Mutating a nanobody against the mRNA interferase RelE

The starting design is a 117-residue nanobody (VHH) modelled against RelE from Chlamydiota, lying across the target's strands and a lysine-rich loop.

Target sequence: MTKKYKIEFNKKCLKDLKKIPPVFRNQIQEKVGQLAGNPRLEGFKKLQGSKKIPLYRVRCGDYRIVYVVNDDVLLILILEIGHRSTIYRNF

Starting design: QVQLQESGGGLVQAGGSLRLSCAASGSDIDSLRIGWYRQAPGKQRELVAVIVVTIIKYADSVKGRFTISRDNAKNTVYLQMDSLRPEDTAVYYCNAEPFRDEGPDYWGQGTQVTVSS

Computed backbone of the complex, before any changes:
């Protein structure tokens, strides 16, 4: 049996998902389901500055999914989902 | 821009307790990786505890004695420090990192904790 991670969403992330067109939201949900089976999918990136609790990113089309992995309890927390052109401008 | 204000430091006897507060403004604490660091005179700054929403990590030296928590209504992160030892004496700093590839961290000015034997 392959390990299965529990997926949790940051509350802000759920609000952001509602703003994403349904076609892309469905694709994002499918990518998130893939993370549950493998939190380090091909093409993942470990973000700079994540020394203490590493942050990860995967892409889904023009969207980025930022998440953190807790391997000790098999948990993935989805932190942010957004269009790659806007995710860094909102800081 | 994120601004952080620490409070709750002071002088306490060994075995005592303190609660540090890190009040954040400019960003929601659920959009930040927030950590407590400490630096004793002549020593390197070290991680004490870090929180990303619900995920928490502690330094081995404080595990079981310190508890990090958050209050979203007050946009504040706490560090409850129990069973304090003289070696916990340091300036404690709050740090915030937005969830991004690059850009600066944000730091508070620090709060002194002094544990007398």
């Amino acid at each position: 049996m392959t390990k299965k991670y529990k997926i949790e969403f940051n509350k802000k992330c759920l609000k952001d998902l509602k703003k994403i067109p349904p076609v892309f939201r469905n694709q994002i949900q499918e990518k998130v389901g893939q993370l549950a089976g493998n939190p380090r999918l091909e093409g993942f990136k470990k973000l700079q500055g994540s020394k203490k609790i590493p942050l990860y990113r995967v892409r889904c089309g023009d969207y980025r999914i930022v998440y953190v992995v807790n391997d000790d309890v098999l948990l993935i927390l989805i932190l942010e989902i957004g269009h790659r052109s806007t995710i860094y401008r909102n800081f | 821009q994120v601004q952080l204000q620490e409070s709750g430091g002071g002088l306490v006897q060994a075995g005592g307790s303190l609660r540090l507060s890190c009040a954040a403004s400019g960003s929601d604490i659920d959009s930040l990786r927030i950590g407590w660091y400490r630096q004793a005179p002549g020593k390197q700054r070290e991680l004490v505890a870090v929180i990303v929403v619900t995920i928490i990590k502690y330094a081995d030296s404080v595990k079981g004695r310190f508890t990090i928590s958050r209050d979203n209504a007050k946009n504040t992160v706490y560090l409850q420090m129990d069973s304090l030892r003289p070696e916990d004496t340091a300036v404690y700093y709050c740090n915030a990192e937005p969830f991004r590839d690059e850009g600066p961290d944000y730091w508070g000015q620090g709060t002194q904790v002094t544990v007398s034997s």

Residues are numbered sequentially along each chain, not by an antibody scheme. The binder's V52, V53 and I55 in CDR2 and F99 in CDR3 cover a largely hydrophobic patch that includes the target's L55, V68, L75, L77 and L79. The binder's R33, L47 and V50 meet the target's G49–I53 loop, while the backbone of binder D30 hydrogen-bonds to target N10.

Every structure and binding verdict here comes from computation rather than experiment. Each design is compared with the working design, the best so far, and all mutations are in the binder.

Problem. What does K57→N/F99→Y/D101→N, spanning CDR2 and CDR3, do to the starting design?

Solution. It underperforms in silico and is set aside. N57 adds a hydrogen bond to the backbone of target K52, and Y99 keeps the phenylalanine's contacts, but uncharged N101 gives up the salt bridge to target K45. No one mutation can be blamed.

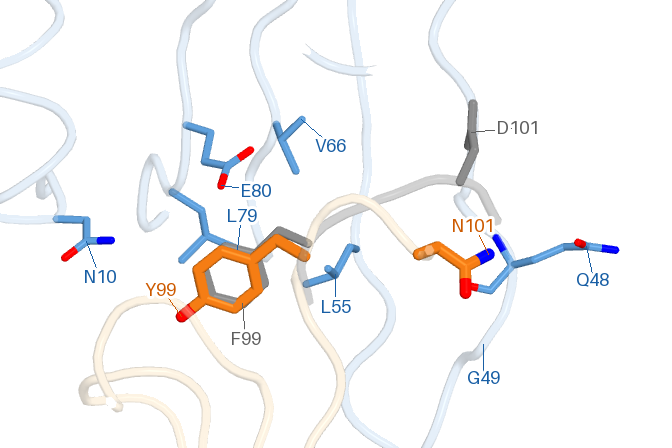
F99→Y/D101→N near target Q48, G49, L55 and L79, with old side chains gray, new ones orange and target residues blue. Throughout, dashed lines are the polar contacts of just the one model drawn; only those that persist from model to model count as bonds in the text.

Problem. How does D105→E in CDR3 fare?

Solution. The design is expected to be a stronger binder and becomes the working design. D105 had no lasting target contact, whereas E105 just brushes target K51. A longer acid may better approach the positively charged loop, though so faint a contact is thin evidence.

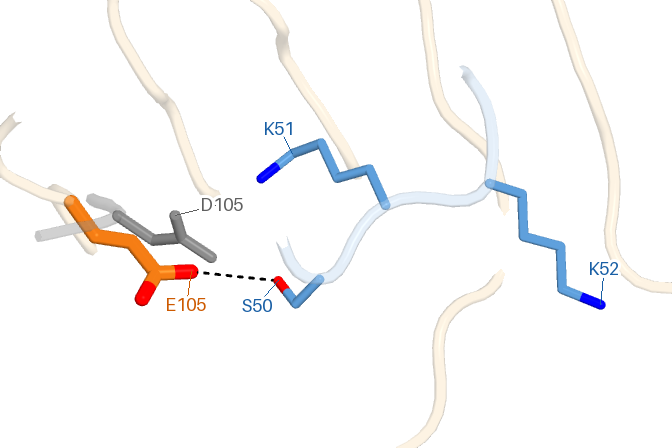
D105→E beside target S50, K51 and K52.

Problem. What follows from N95→T at the base of CDR3?

Solution. The mutation is predicted to be harmful and is dropped. Asparagine grazes target K51, while threonine makes no consistent contact. Its shorter, branched side chain may fall short of the loop.

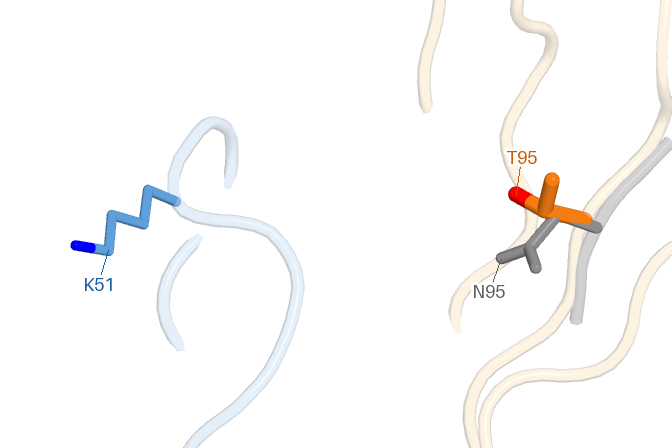
N95→T with target K51.

Problem. What happens with S31→W/R33→P/R100→Y, across CDR1 and CDR3?

Solution. The combination is predicted to be severely damaging, and no reliable binding arrangement emerges. S31 and R100 only skimmed the target, but R33 hydrogen-bonded to the backbone of target I53. Proline cannot donate that bond, although the new aromatic bulk could also be responsible.

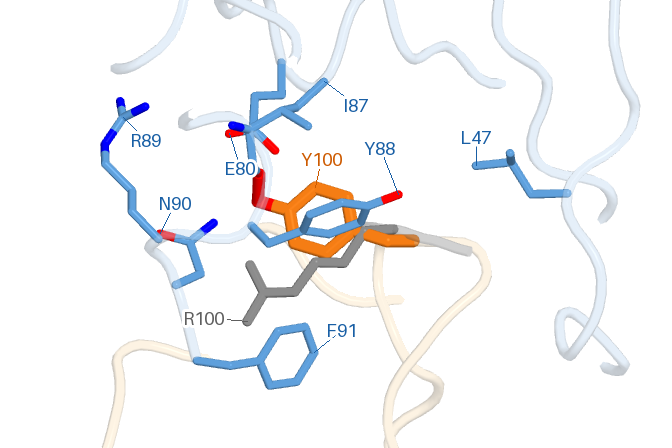
R100→Y near target L47, E80, Y88 and F91.

Problem. How does S31→L in CDR1 compare?

Solution. This design is expected to be a weaker binder. Leucine rests against target K12, which serine scarcely reached, and binder D28 gains a salt bridge to that lysine. Binder K57 loses contact with target K52, but the contacts do not clearly explain the decline.

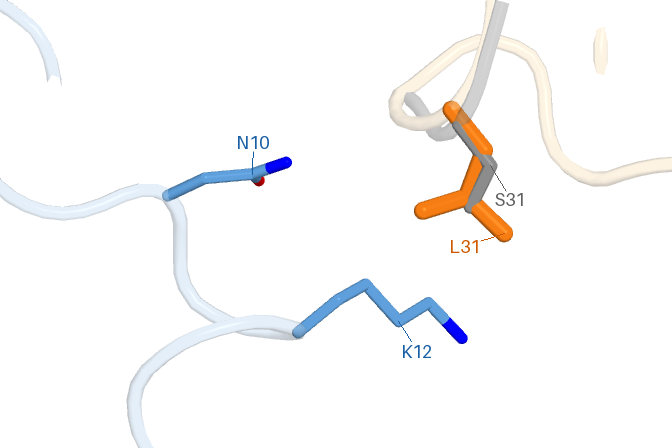
S31→L beside target N10 and K12.

Problem. What does F99→Y in CDR3 do alone?

Solution. It underperforms badly in silico, and the complex cannot be modelled with confidence. Phenylalanine lay against target L55, L79 and E80. Tyrosine adds only a hydroxyl, which may be costly to fit into such leucine-rich surroundings.

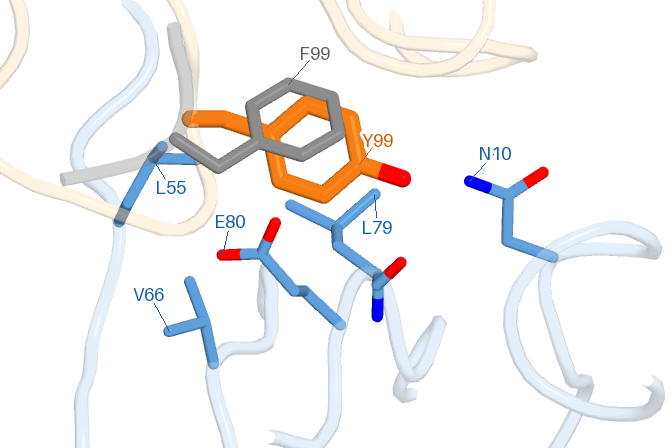
F99→Y, laid onto the working design's pose, near target L55, V66, L79 and E80.

Problem. What is the effect of I55→V in CDR2?

Solution. The mutation is predicted to be tolerated, without gain, so isoleucine stays. Valine touches the same target residues, I53, V68 and L77, suggesting that the smaller branched side chain covers this surface adequately.

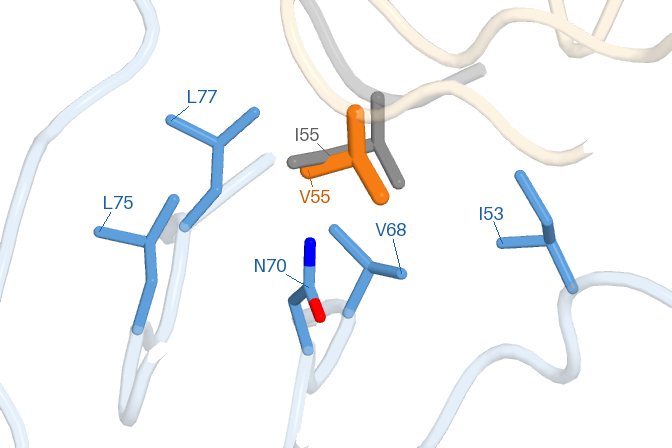
I55→V among target I53, V68, L75 and L77.

Problem. How does R33→Q in CDR1 turn out?

Solution. The design outperforms in silico and is carried forward. Glutamine keeps arginine's hydrogen bond to the backbone of target I53, adds one to S50, and trades contact with L55 for K52 and I53. The binder's Y37, V50 and N95 also engage target K52. A shorter, neutral side chain plausibly lets this lysine settle in without charge repulsion.

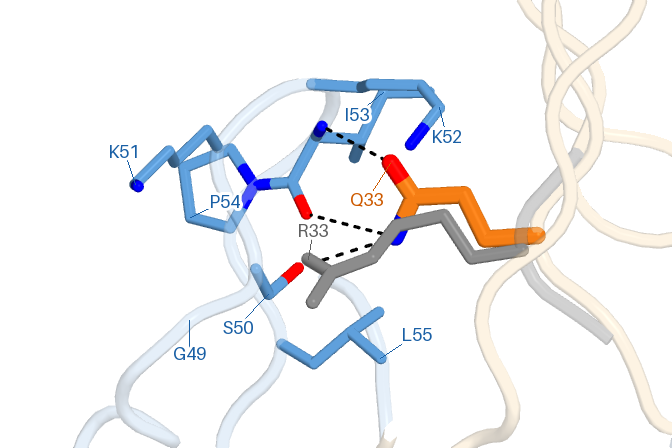
R33→Q along the target stretch from G49 to L55.

Problem. What comes of D30→S/Q33→Y/R100→W, in CDR1 and CDR3?

Solution. The result is expected to be a much weaker binder. S30 keeps the backbone bond to target N10, and W100 spreads beyond target F91 onto V66, E80, I87 and Y88. However, Y33 lacks the bond to target S50, and binder E102 loses its backbone pairing with target Q48. The new bulk may disturb the hold on the loop, but the culprit is not isolated.

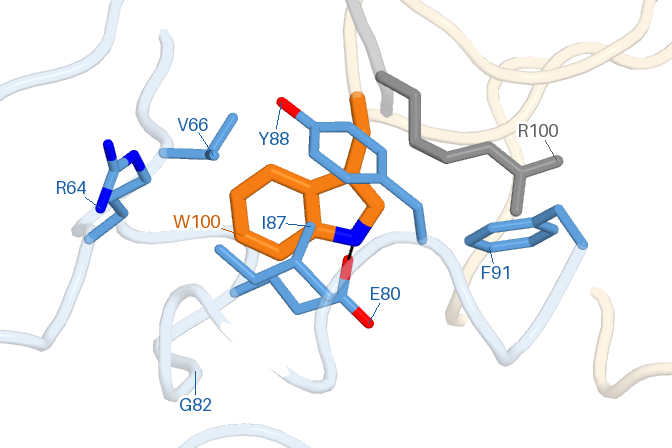
R100→W near target V66, E80, I87, Y88 and F91.

Problem. What does L32→F in CDR1 change?

Solution. It is predicted to be harmless but no improvement, and is not kept. Neither side chain contacts the target consistently. Elsewhere, binder E97 gains a hydrogen bond to target S50 while binder E102 loses its bond to target Q48, and these may offset each other.

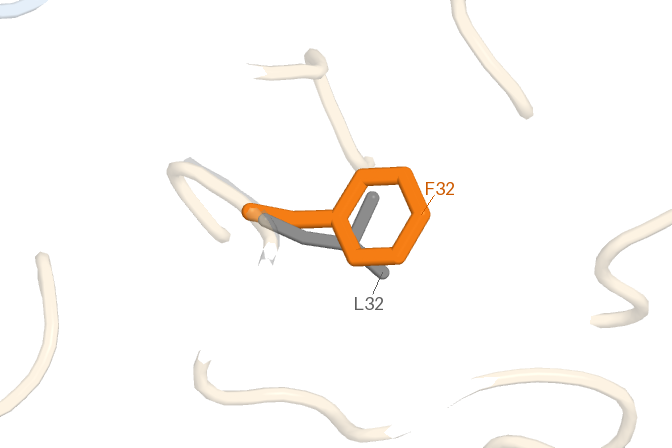
L32→F, with no target residue close enough to draw.

Problem. How does I55→V fare now that the binder carries Q33?

Solution. The design performs about equally in silico, and isoleucine remains. Isoleucine here touches target L77, while valine touches I53 and V68. Either hydrophobic residue seems to find a seat on the patch.

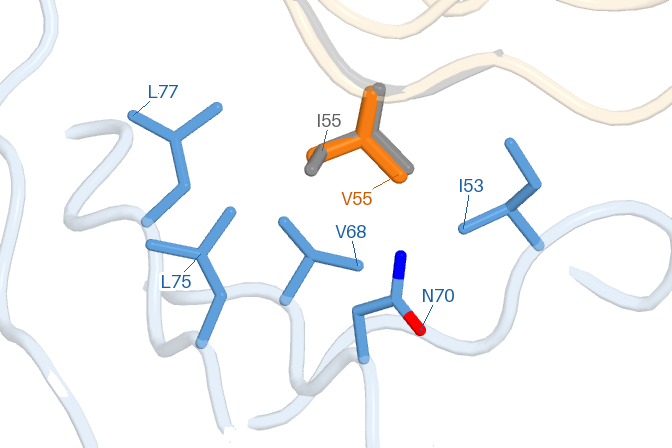
I55→V near target I53, V68, L75 and L77.

Problem. What does Q33→R/I56→T/R100→S, touching each CDR, produce?

Solution. The set is predicted to be damaging. R33 loses the bond to target S50, the binder's V50 and N95 lose packing against target K52, and S100 leaves target F91. T56 only grazes target I53. This fits the earlier preference for glutamine at 33, though the other mutations may contribute.

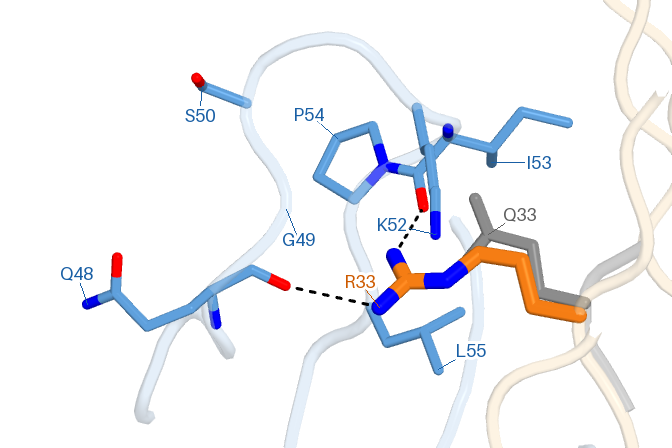
Q33→R near target Q48, S50, K52, I53 and L55.

Problem. What does F99→Y do in the Q33 background?

Solution. It is predicted to be very harmful. The ring still meets target L55 and L79, and tyrosine now hydrogen-bonds to target N10, but the binder's D30 and V53 lose their contacts with that asparagine. In this model, the hydroxyl appears to displace existing interactions.

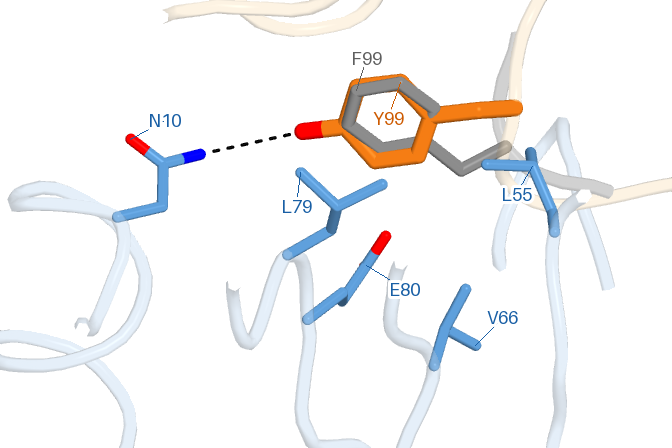
F99→Y near target N10, L55, L79 and E80.

Problem. How does V53→I in CDR2 compare?

Solution. The design underperforms in silico. Both side chains lie against target N10 and L77, so the contacts offer no explanation. The extra carbon may crowd an already snug spot.

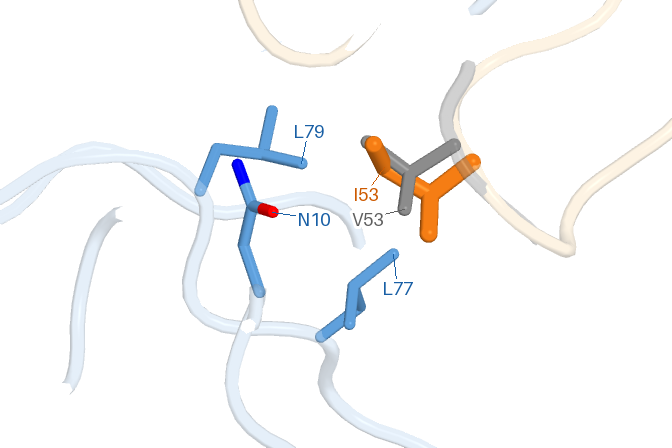
V53→I beside target N10, L77 and L79.

Problem. What results from L32→F/I56→T/E102→R, one mutation in each CDR?

Solution. The combination is predicted to be advantageous and becomes the working design. R102 keeps the backbone pairing with target Q48 and adds a further hydrogen bond to it, while F32 and T56 make no steady contact. Binder E97 bonds to target S50, as it did with L32→F alone. Credit cannot be given to any one mutation.

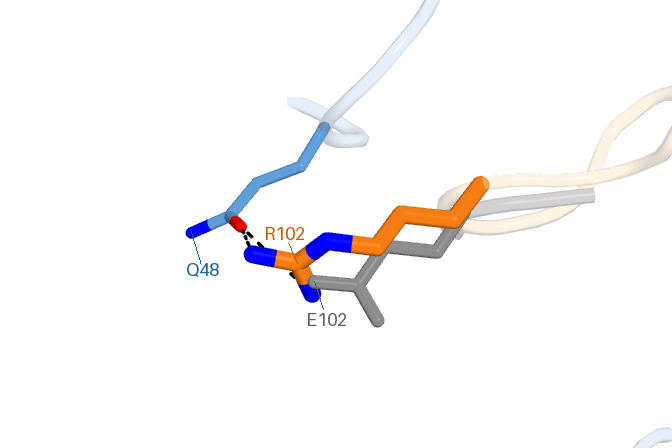
E102→R beside target Q48.

Problem. What is the effect of N95→G in CDR3?

Solution. This design is expected to be a weaker binder. Glycine forfeits asparagine's hydrogen bond and packing with target K52, and the binder's Q33 and E97 lose their bonds to target S50. Together with the threonine result, this suggests that asparagine's amide helps position the loop.

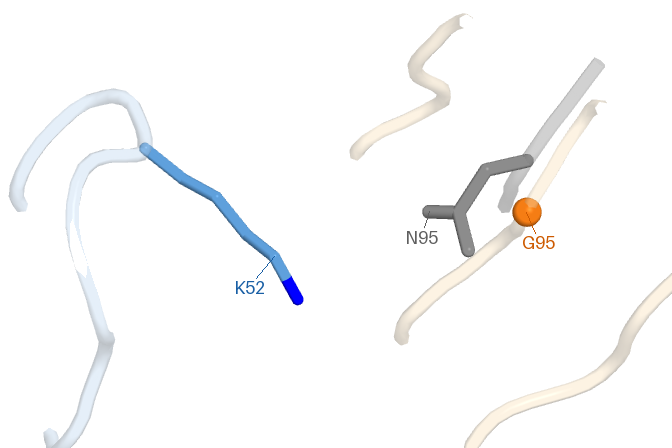
N95→G with target K52.

Problem. How does R102→N in CDR3 fare?

Solution. The mutation is predicted to be tolerated, with no advantage, so arginine stays. Asparagine loses the additional hydrogen bond to target Q48 but preserves the packing and backbone pairing. The main chain seems to matter more here than the charge.

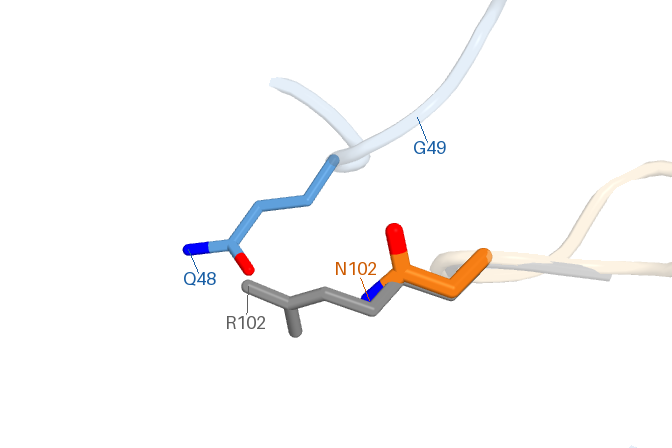
R102→N beside target Q48 and G49.

Problem. What does E97→D in CDR3 do?

Solution. It underperforms in silico and is not adopted. Aspartate keeps the salt bridge to target K52 but loses glutamate's hydrogen bonds to S50 and the K51 backbone. Binder Q33 also loses its bond to target S50. The same charge on a shorter arm apparently cannot hold this network together.

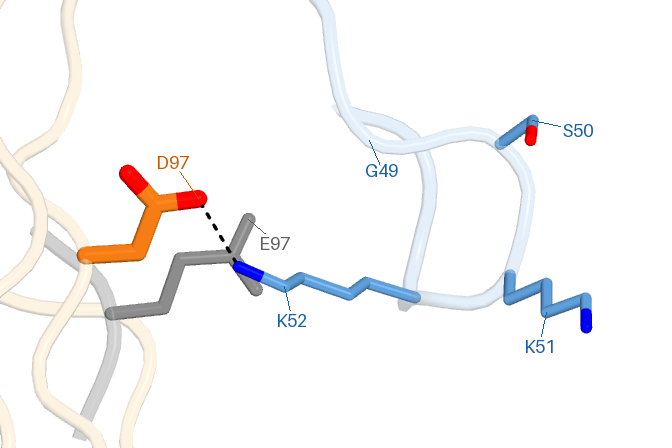
E97→D near target G49, S50, K51 and K52.

The best design overall carries L32→F/R33→Q/I56→T/E102→R/D105→E. Its interface is modelled with confidence, and it is expected to be a much stronger binder than the starting design.

Final design: QVQLQESGGGLVQAGGSLRLSCAASGSDIDSFQIGWYRQAPGKQRELVAVIVVTITKYADSVKGRFTISRDNAKNTVYLQMDSLRPEDTAVYYCNAEPFRDRGPEYWGQGTQVTVSS

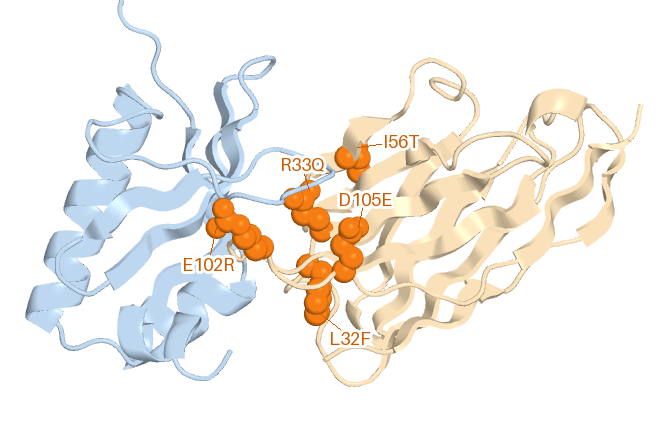
The whole final complex, with the target pale blue, the binder pale orange and side chains that differ from the start as orange spheres.

Against this target, the predictions favor a polar, partly acidic surface around the S50–I53 loop. Binder positions 33, 95, 97 and 105 do best with glutamine, asparagine, glutamate and glutamate, all of which meet target K52 in the final model. Arginine at 33 and shorter side chains at the other three fare worse.

On the hydrophobic patch, the predictions favor phenylalanine at binder position 99, valine at 53, and isoleucine or valine at 55. The binder's backbone at 30 and 102 bonds to target N10 and Q48, and 102 accepts arginine or asparagine. They argue against tyrosine at 99, isoleucine at 53, leucine at 31, and the tested combinations that put proline or tyrosine at 33 alongside an aromatic residue at 100.